Computed Mutants of a VHH Nanobody Against a DUF2262 Domain-Containing Protein from Myroides

The target is a DUF2262 domain-containing protein from the bacterial genus Myroides; the sequence shown may be one domain of it. Its site is built mostly on neighboring strands, where T30, A32, H34, I91, S92, Y94, T96, E102, M104, E106, F115, T117 and E119 line the surface. Loops add Y13, M36, G112, G113, H114, C130 and G133, along with the acidic residues D12, D14, D16, D109 and D132. The site therefore offers greasy and aromatic patches (Y94, M104, F115) set among many negative charges.

The binder is a nanobody (VHH) of 116 residues. Both chains are numbered sequentially from their first residue, not by an antibody scheme. All structures and rankings here are computed; none has been measured.

Target sequence: MTITVKDFEVADYDQDVLQMDLAHGEEEITIAIHNMDDNLEGLLADVNTIVSDLQAFDQRGKRLIVDELYDAYCEDGSITDEAFMQGLNLISLYFTGDTAVEFMYEGGDLFGGHFLTIEMANGQFDDGVCIDG

Starting binder sequence: EVQLVESGGGLVQAGGSLRLSCAASGSISGTLYMGWYRQAPGKQRVVVASIFFNGKTMYSNSVKGRFTISRDNAKNTVYLQMNSLKPEDTAVYYCWLRKSRDDEYWGQGTQVTVSS

The predicted pose of the binder on its target:
């Protein structure tokens, strides 16, 4: 299934952002692209690259978050590595061109309703997880 | 390169209101994250409010319900409406904007002082 510009709508919060909802497991995530001049074809290619294997990219992203944060947040062993990972939910992807993709996660009560973000470029995640951006 | 300039700080009595503005020298469209941080004397700079690339907002628990973050892309400006101000809100407030992991910008800060 190939995503095209027709699947997107202009975002209410930013007229240069196009967004769509995509089913991912039992939930929906938001796919957003920063639609600047002359880059739409490249942005759609980037979207289709990630979406074609989204489950694998999501698992890699969750693993990065676990690797960086689990020990700091669960020092007492109150939950397992696997339970920590299962509590992470991908909620949004943002594409800015040149294969750059921001992944946004929520972790529910464990993170007090804050969001976790990680950045991918050229199919590789950076080693840093940001809380609330 | 983007430059950020805050305005709207000042002295206000407890219970009062202030509106901070952050004017950006370039377009804020498509920015990953933008927000406001504050730093009280002798303390770390901490987040107050953020706008994310998907339009969601986040507020620290200490300001939730009292502060509102917003933006006006036509004016390249981010706002922080601060109501029901308390002496504990006294701090330097910084505008912050991130276009990517390596592309982060901070304003010079504006002082907010809330007297009892």
């Amino acid at each position: 299934m190939t995503i095209t510009v027709k699947d997107f709508e202009v975002a209410d919060y930013d007229q240069d952002v196009l967004q769509m909802d995509l089913a991912h497991g039992e939930e929906e995530i938001t796919i957003a692209i920063h639609n600047m001049d002359d880059n739409l074809e490249g942005l759609l290619a980037d979207v289709n690259t990630i979406v074609s294997d989204l489950q694998a990219f999501d698992q890699r992203g969750k693993r990065l978050i676990v690797d960086e944060l689990y020990d700091a947040y669960c020092e007492d062993g109150s939950i397992t590595d696997e339970a920590f990972m299962q509590g992470l939910n991908l909620i949004s992807l943002y594409f800015t061109g040149d294969t750059a993709v921001e992944f946004m996660y929520e972790g529910g009560d464990l993170f007090g309703g804050h969001f976790l973000t990680i950045e991918m470029a050229n199919g590789q995640f950076d080693d840093g997880v940001c809380i609330d951006g | 390169e983007v430059q950020l300039v805050e305005s709207g700080g000042g002295l206000v009595q407890a219970g009062g209101s202030l509106r901070l503005s952050c004017a950006a020298s370039g377009s804020i469209s498509g920015t990953l994250y933008m927000g406001w941080y504050r730093q009280a004397p002798g303390k770390q700079r901490v987040v107050v409010a953020s706008i994310f690339f998907n339009g969601k907002t986040m507020y620290s628990n200490s300001v939730k319900g009292r502060f509102t973050i917003s933006r006006d892309n036509a004016k390249n400006t981010v706002y922080l409406q601060m109501n029901s101000l308390k002496p504990e809100d006294t701090a330097v407030y910084y505008c912050w904007l991130r276009k990517s992991r390596d592309d982060e910008y901070w304003g010079q800060g504006t002082q907010v002082t809330v007297s009892s």

In the starting model, CDR1 works along target D14, Y94 and E102: S29 and G30 hydrogen-bond there, L32 packs on Y94 and E102, and Y33 reaches E102, T117 and G133. In CDR2, F52 packs on M104, F115 and D132, F53 covers S92, Y94, E102 and M104, and K56 lies on I91. In CDR3, W96 and R98 meet G133, while R101 sits by E119 and C130. Each mutant below is built on the current lead, which at first is this starting design.

1. The first mutant carries one CDR1 mutation, G30F, and it ranks far worse than the starting design, which remains the current lead. Binder G30 has no side chain, and its backbone hydrogen-bonds to target D14 and Y94. With phenylalanine there, the model no longer places the residue with confidence. A likely reason is size: a large aromatic ring has to fit where only a hydrogen was.

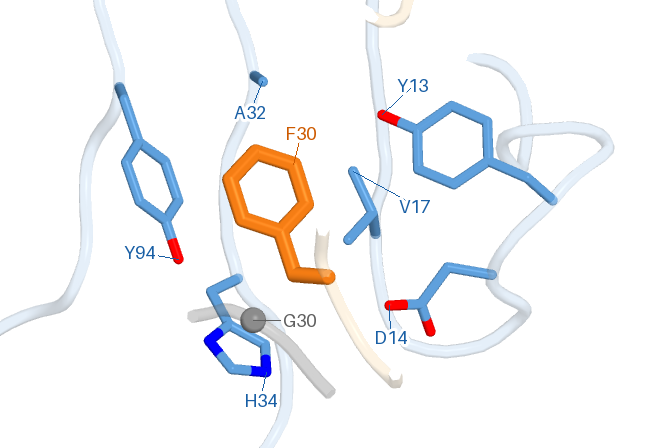
Close-up of G30F, with the old side chain in gray, the new one in orange and target residues, including D14, H34 and Y94, in blue. Each close-up shows one of several predicted models, with close polar atoms joined by dashes; only those that persist from model to model count as bonds in the text.

2. The next mutant combines Y33D in CDR1 with F52K in CDR2. It underperforms the current lead in silico, and the lead is kept. Y33 had hydrogen-bonded to target E102 and T117 and packed on both and on G133; D33 instead lies close to D132, another acid. K52 still packs on M104 and F115 and gains a salt bridge with D132. The pose shifts, and L32 loses its packing on E102. Repulsion between D33 and D132 may contribute, but the two mutations are not separated.

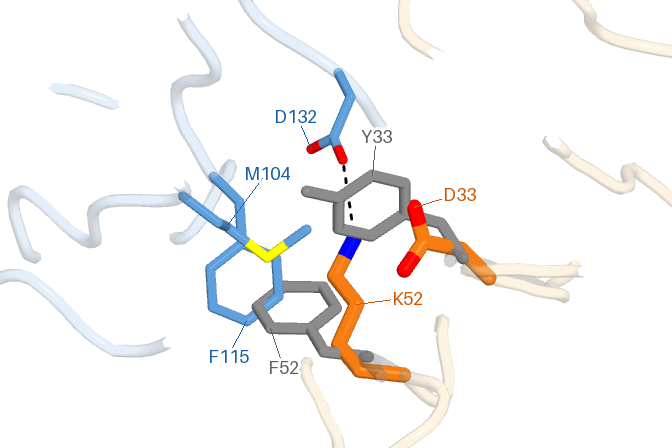
Close-up of Y33D and F52K, with the old binder laid onto the new pose and target M104, F115 and D132 drawn.

3. Two neighboring CDR1 residues change together in S29T and G30R, and the double mutant ranks far worse, so the current lead stands. S29 had hydrogen-bonded to target D14, D16 and H34, and the backbone of G30 to D14 and Y94. Neither new residue is placed confidently. Arginine's positive charge might have been expected to suit the acids nearby, so its bulk at position 30 is the likelier problem, although S29T could share the blame.

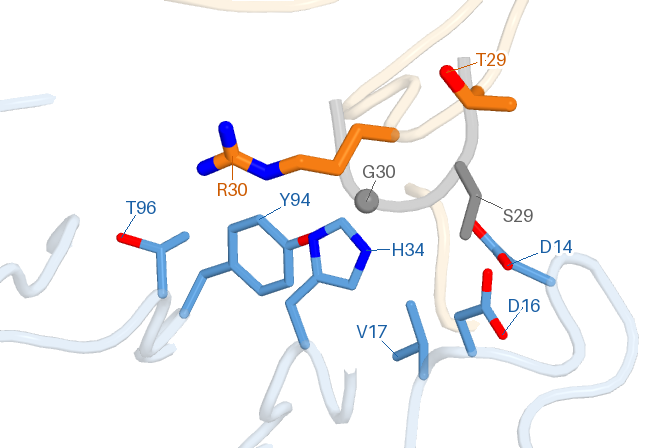
Close-up of S29T and G30R beside target D14, D16, H34 and Y94.

4. This mutant pairs S29A in CDR1 with F52Y in CDR2, and it ranks worse than the current lead, which does not change. A29 still packs on target D16 but loses the hydrogen bonds that S29 made to D14, D16 and H34. Y52 packs on M104, F115 and D132, just as F52 did. Binder R71, in the framework, also loses its packing on Y13. The missing serine hydroxyl is a plausible cause, since the contacts at position 52 hardly change, but the pair was not tested apart.

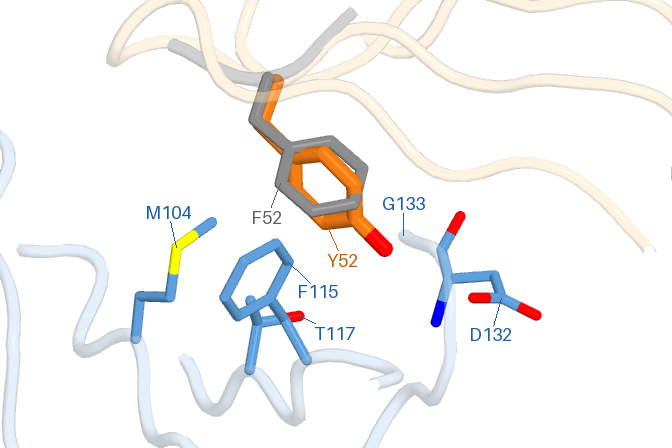
Close-up of F52Y beside target M104, F115 and D132.

5. Position 33 in CDR1 is changed again, this time alone, as Y33V. The mutant outperforms the current lead in silico and replaces it. On contacts alone this is surprising: Y33 had bonded to target E102 and T117 and packed on G133, whereas V33 only grazes D132. S29 and G30 also lose their hydrogen bonds to D14. In return, V47 and M58 pack on G133, and F53 packs on A32. Perhaps the smaller side chain lets its neighbors settle closer, but the contacts do not settle the matter.

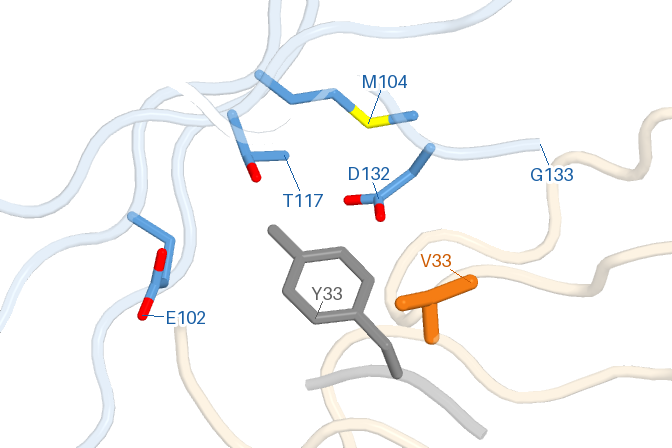
Close-up of Y33V beside target E102, T117, D132 and G133.

6. With V33 now in the lead, the next mutant joins M58L in CDR2 to K99N in CDR3. It ranks worse, and the current lead is retained. M58 had packed on target H114 and G133; L58 packs on G113 and F115 instead. Position 99 has no steady target contact before or after. The pose shifts: S29 and G30 regain their hydrogen bonds to D14, while L32 leaves E102 and F53 leaves L93 and M104. With gains and losses this mixed, the contacts give no clear reason for the drop.

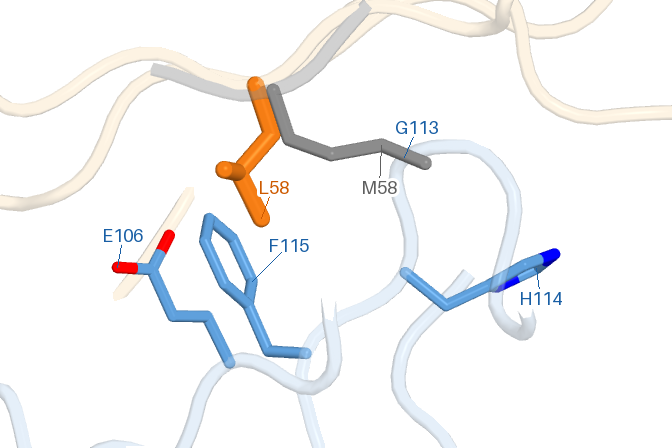
Close-up of M58L, with the old binder laid onto the new pose and target G113, H114 and F115 drawn.

7. Here G30A in CDR1 is combined with R98S in CDR3. The double mutant ranks far worse, leaving the current lead in place. The backbone of G30 had hydrogen-bonded to target Y94, while R98 packed on C130 and formed a salt bridge with D132. The model places neither A30 nor S98 with confidence. Serine has no charge with which to answer D132, which probably matters, but the share due to the added methyl at position 30 cannot be told apart.

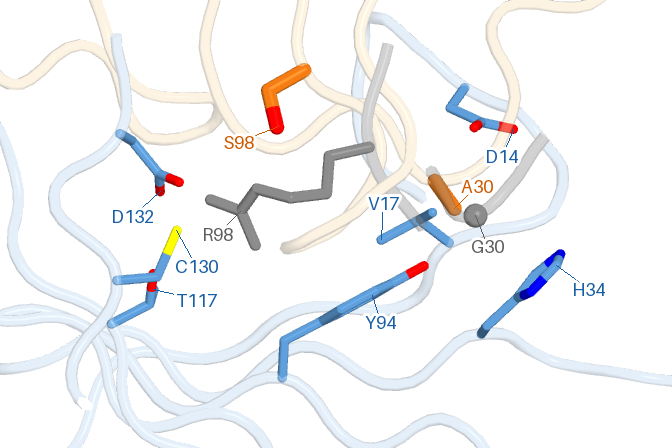
Close-up of G30A and R98S beside target Y94, C130 and D132.

8. The single CDR3 mutation R101H ranks about the same as the current lead, so the lead is not replaced. R101 had hydrogen-bonded through its backbone to target E119 and through its side chain to the backbone of D127, while packing on G128 and C130. H101 gives up those hydrogen bonds but packs on E119, G128 and C130, and M58 adds packing on G113. The kept packing may offset the lost bonds, which would make this edge of the interface a tolerant one.

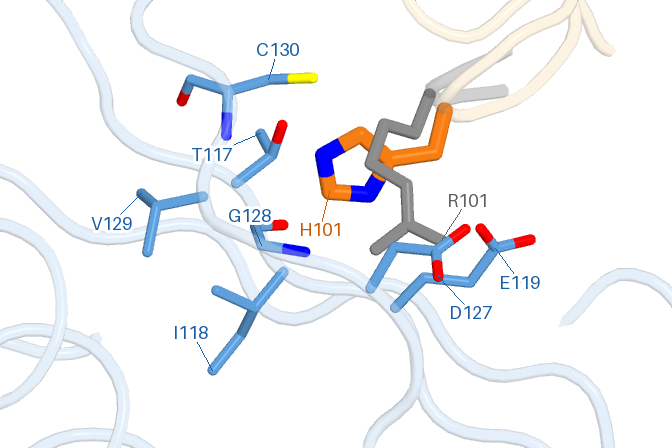
Close-up of R101H beside target E119, D127, G128 and C130.

9. K56H, in CDR2, is expected to hurt badly: the mutant ranks far worse, and the current lead carries on. K56 had packed on target I91 and F115, but H56 only brushes F115. Nearby, N54 loses its packing on S92 and R71 loses a salt bridge with D14, while M58 moves from H114 to G113 and F115. Histidine is shorter than lysine, so it probably cannot cover the same stretch of strand.

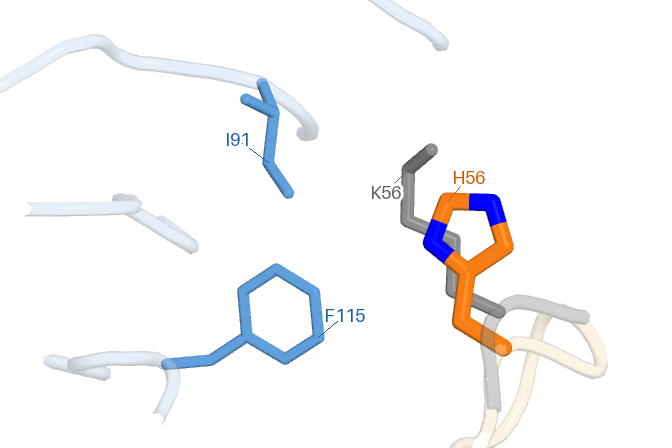
Close-up of K56H beside target I91 and F115.

10. Two adjacent CDR1 mutations, T31M and L32N, make up this mutant, which ranks far worse and leaves the current lead unchanged. Position 31 merely skims target Y94 with either residue. L32 had packed on Y94 and E102; N32 hydrogen-bonds to E102 and still packs on it, but no longer covers Y94. The likely cost is a polar amide where a greasy side chain had met an aromatic ring, though T31M is not ruled out.

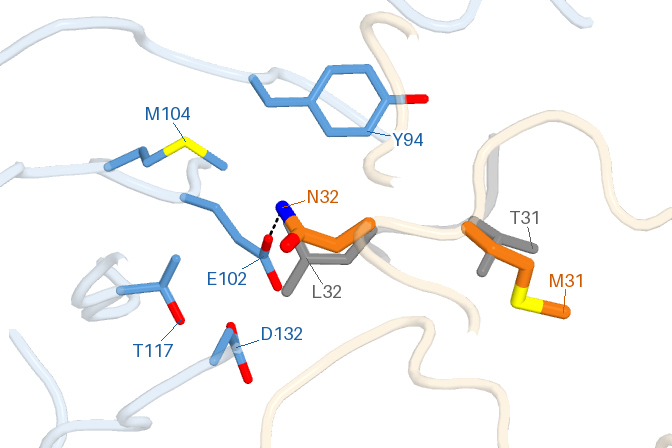
Close-up of T31M and L32N beside target Y94 and E102.

11. G55I, a lone mutation in CDR2, ranks worse than the current lead, which is kept. G55 had just touched target Y13, and I55 packs on T30. The pose shifts around it. Y37 gains contact with G133 and the backbone of G30 regains its hydrogen bond to D14, but L32 leaves E102, F52 leaves D132 and F53 leaves S92. A bulky branched side chain in place of glycine may well force this rearrangement.

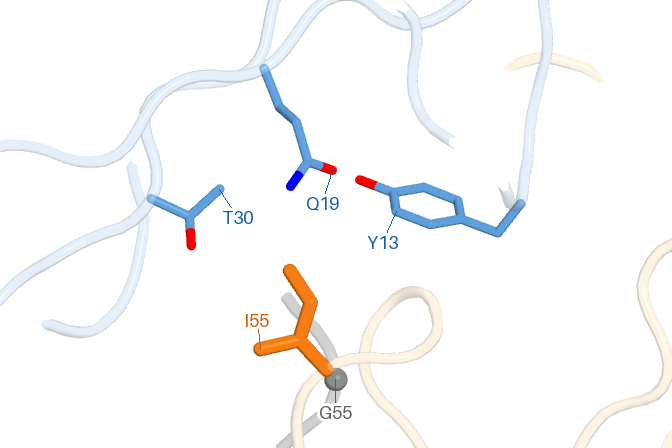
Close-up of G55I, with the old binder laid onto the new pose and target Y13 and T30 drawn.

12. L32D tests position 32 of CDR1 on its own. It ranks far worse, and the current lead stays. L32 had packed on target Y94 and E102, whereas the model gives D32 no reliable placement. The probable reason is that a charged acid cannot replace greasy packing on Y94, and it would also sit near the like charge of E102.

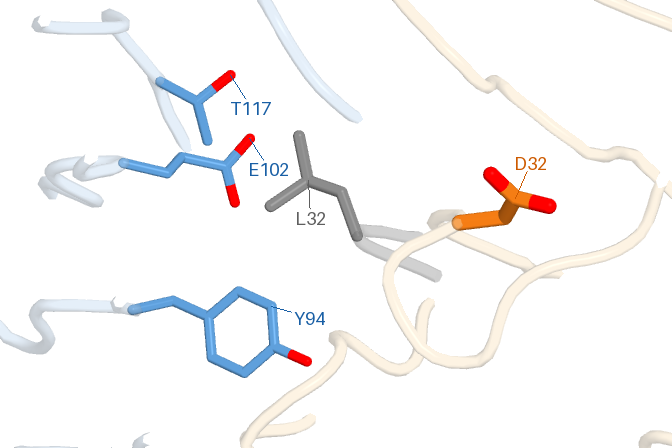
Close-up of L32D beside target Y94 and E102.

13. This mutant changes two loop glycines, with G30S in CDR1 and G55D in CDR2. It ranks far worse, so the current lead holds. The backbone of G30 had hydrogen-bonded to target Y94, but S30 only touches H34 and Y94 lightly. D55 packs on Y13, which G55 had barely reached. R98 gains a hydrogen bond to T117, while S29 loses H34 and F53 loses L93 and M104. An extra negative charge near the target's acidic loop may be unwelcome, but the two mutations cannot be judged separately.

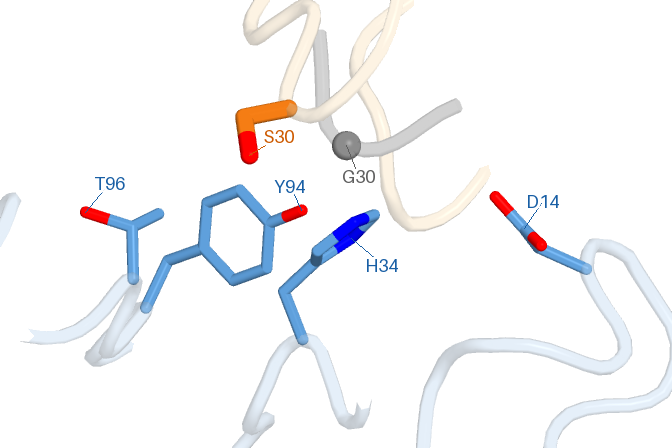
Close-up of G30S beside target D14, H34 and Y94.

14. Position 52 in CDR2 now changes alone, as F52S. The mutant ranks far better and becomes the current lead. F52 had packed on target M104, F115 and D132, while S52 keeps only F115. The pose shifts: S29 and G30 regain hydrogen bonds to D14, and V33 now packs on F115, although L32 leaves E102 and F53 leaves L93 and M104. A plausible reading is that the small serine makes room for V33 to reach F115.

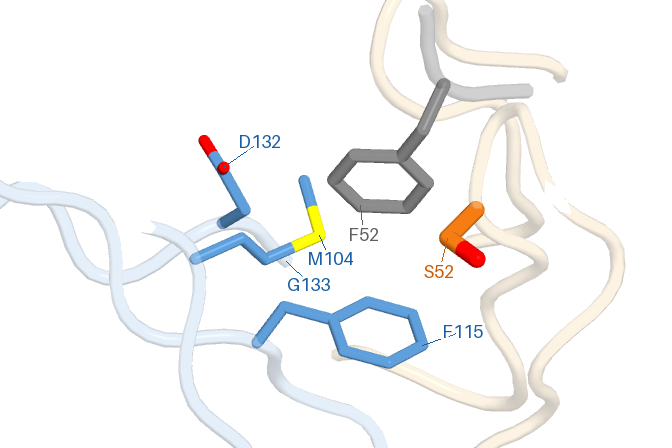
Close-up of F52S beside target M104, F115 and D132.

15. The last mutant adds M58A in CDR2 and S100V in CDR3 to a lead that already holds V33 and S52. It ranks better and takes over as the current lead. M58 had packed on target E106, G113, H114 and F115; A58 keeps G113 and F115. S100 had packed on Y94 alone, whereas V100 also covers T96 and E102. L32 gains M104, and N54 gains a hydrogen bond to the backbone of I91, while R98 leaves C130. Valine's larger greasy surface likely helps, but the pair was not split.

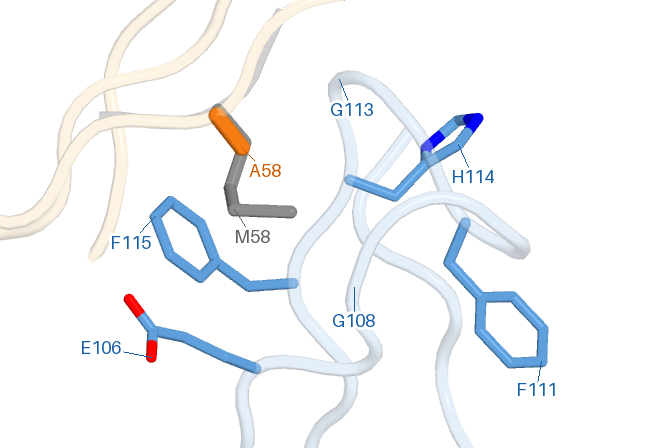
Close-up of M58A beside target E106, G113, H114 and F115.

The best design overall is therefore this last mutant, which carries Y33V, F52S, M58A and S100V and ranks far better than the starting design.

Final binder sequence: EVQLVESGGGLVQAGGSLRLSCAASGSISGTLVMGWYRQAPGKQRVVVASISFNGKTAYSNSVKGRFTISRDNAKNTVYLQMNSLKPEDTAVYYCWLRKVRDDEYWGQGTQVTVSS

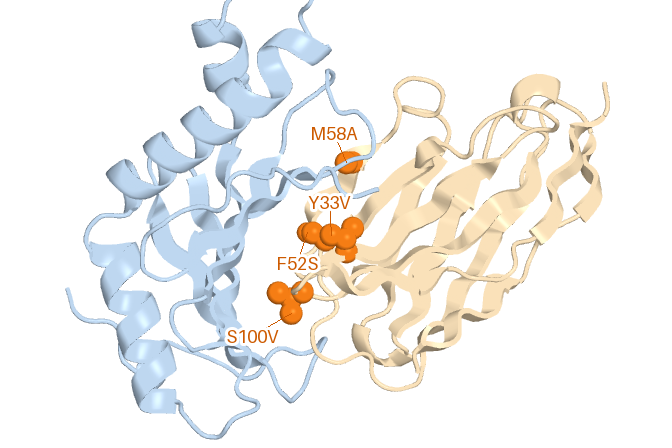
The whole final complex, with the target in pale blue, the binder in pale orange and the side chains that differ from the start as orange spheres.

What this target wants from a binder

In the final model, CDR1 and CDR2 carry much of the interface. The predictions favor glycine at 30: phenylalanine alone ranks far worse, and arginine, alanine and serine do so in company with other mutations. Position 32 calls for a greasy side chain against Y94, since aspartate alone, and asparagine alongside T31M, both rank far worse. Serine at 29 hydrogen-bonds to D14, D16 and H34, and both mutants that replace it lose ground, though never as single changes.

Where the binder faces F115 and M104, smaller is favored. Valine at 33 and serine at 52 each rank better alone, while tyrosine and lysine at 52 appear only in weaker pairs. Alanine at 58 and valine at 100 improve the ranking together, so their shares are unknown. Lysine at 56, which packs on I91 and F115, should stay. F53 packs on Y13, T30, A32, S92 and Y94 in the final model, but it was never varied.

Positive charge suits the acids at the rim. In the final model, R98 forms salt bridges with E102 and D132, and K64 forms one with D109, although R98 was tested only together with G30A. Position 101 tolerates histidine. The predictions advise against acidic side chains facing E102 or D132 and against bulk at glycines 30 and 55. They also caution against counting contacts alone, because Y33V and F52S both gave up contacts at their own positions and still ranked better.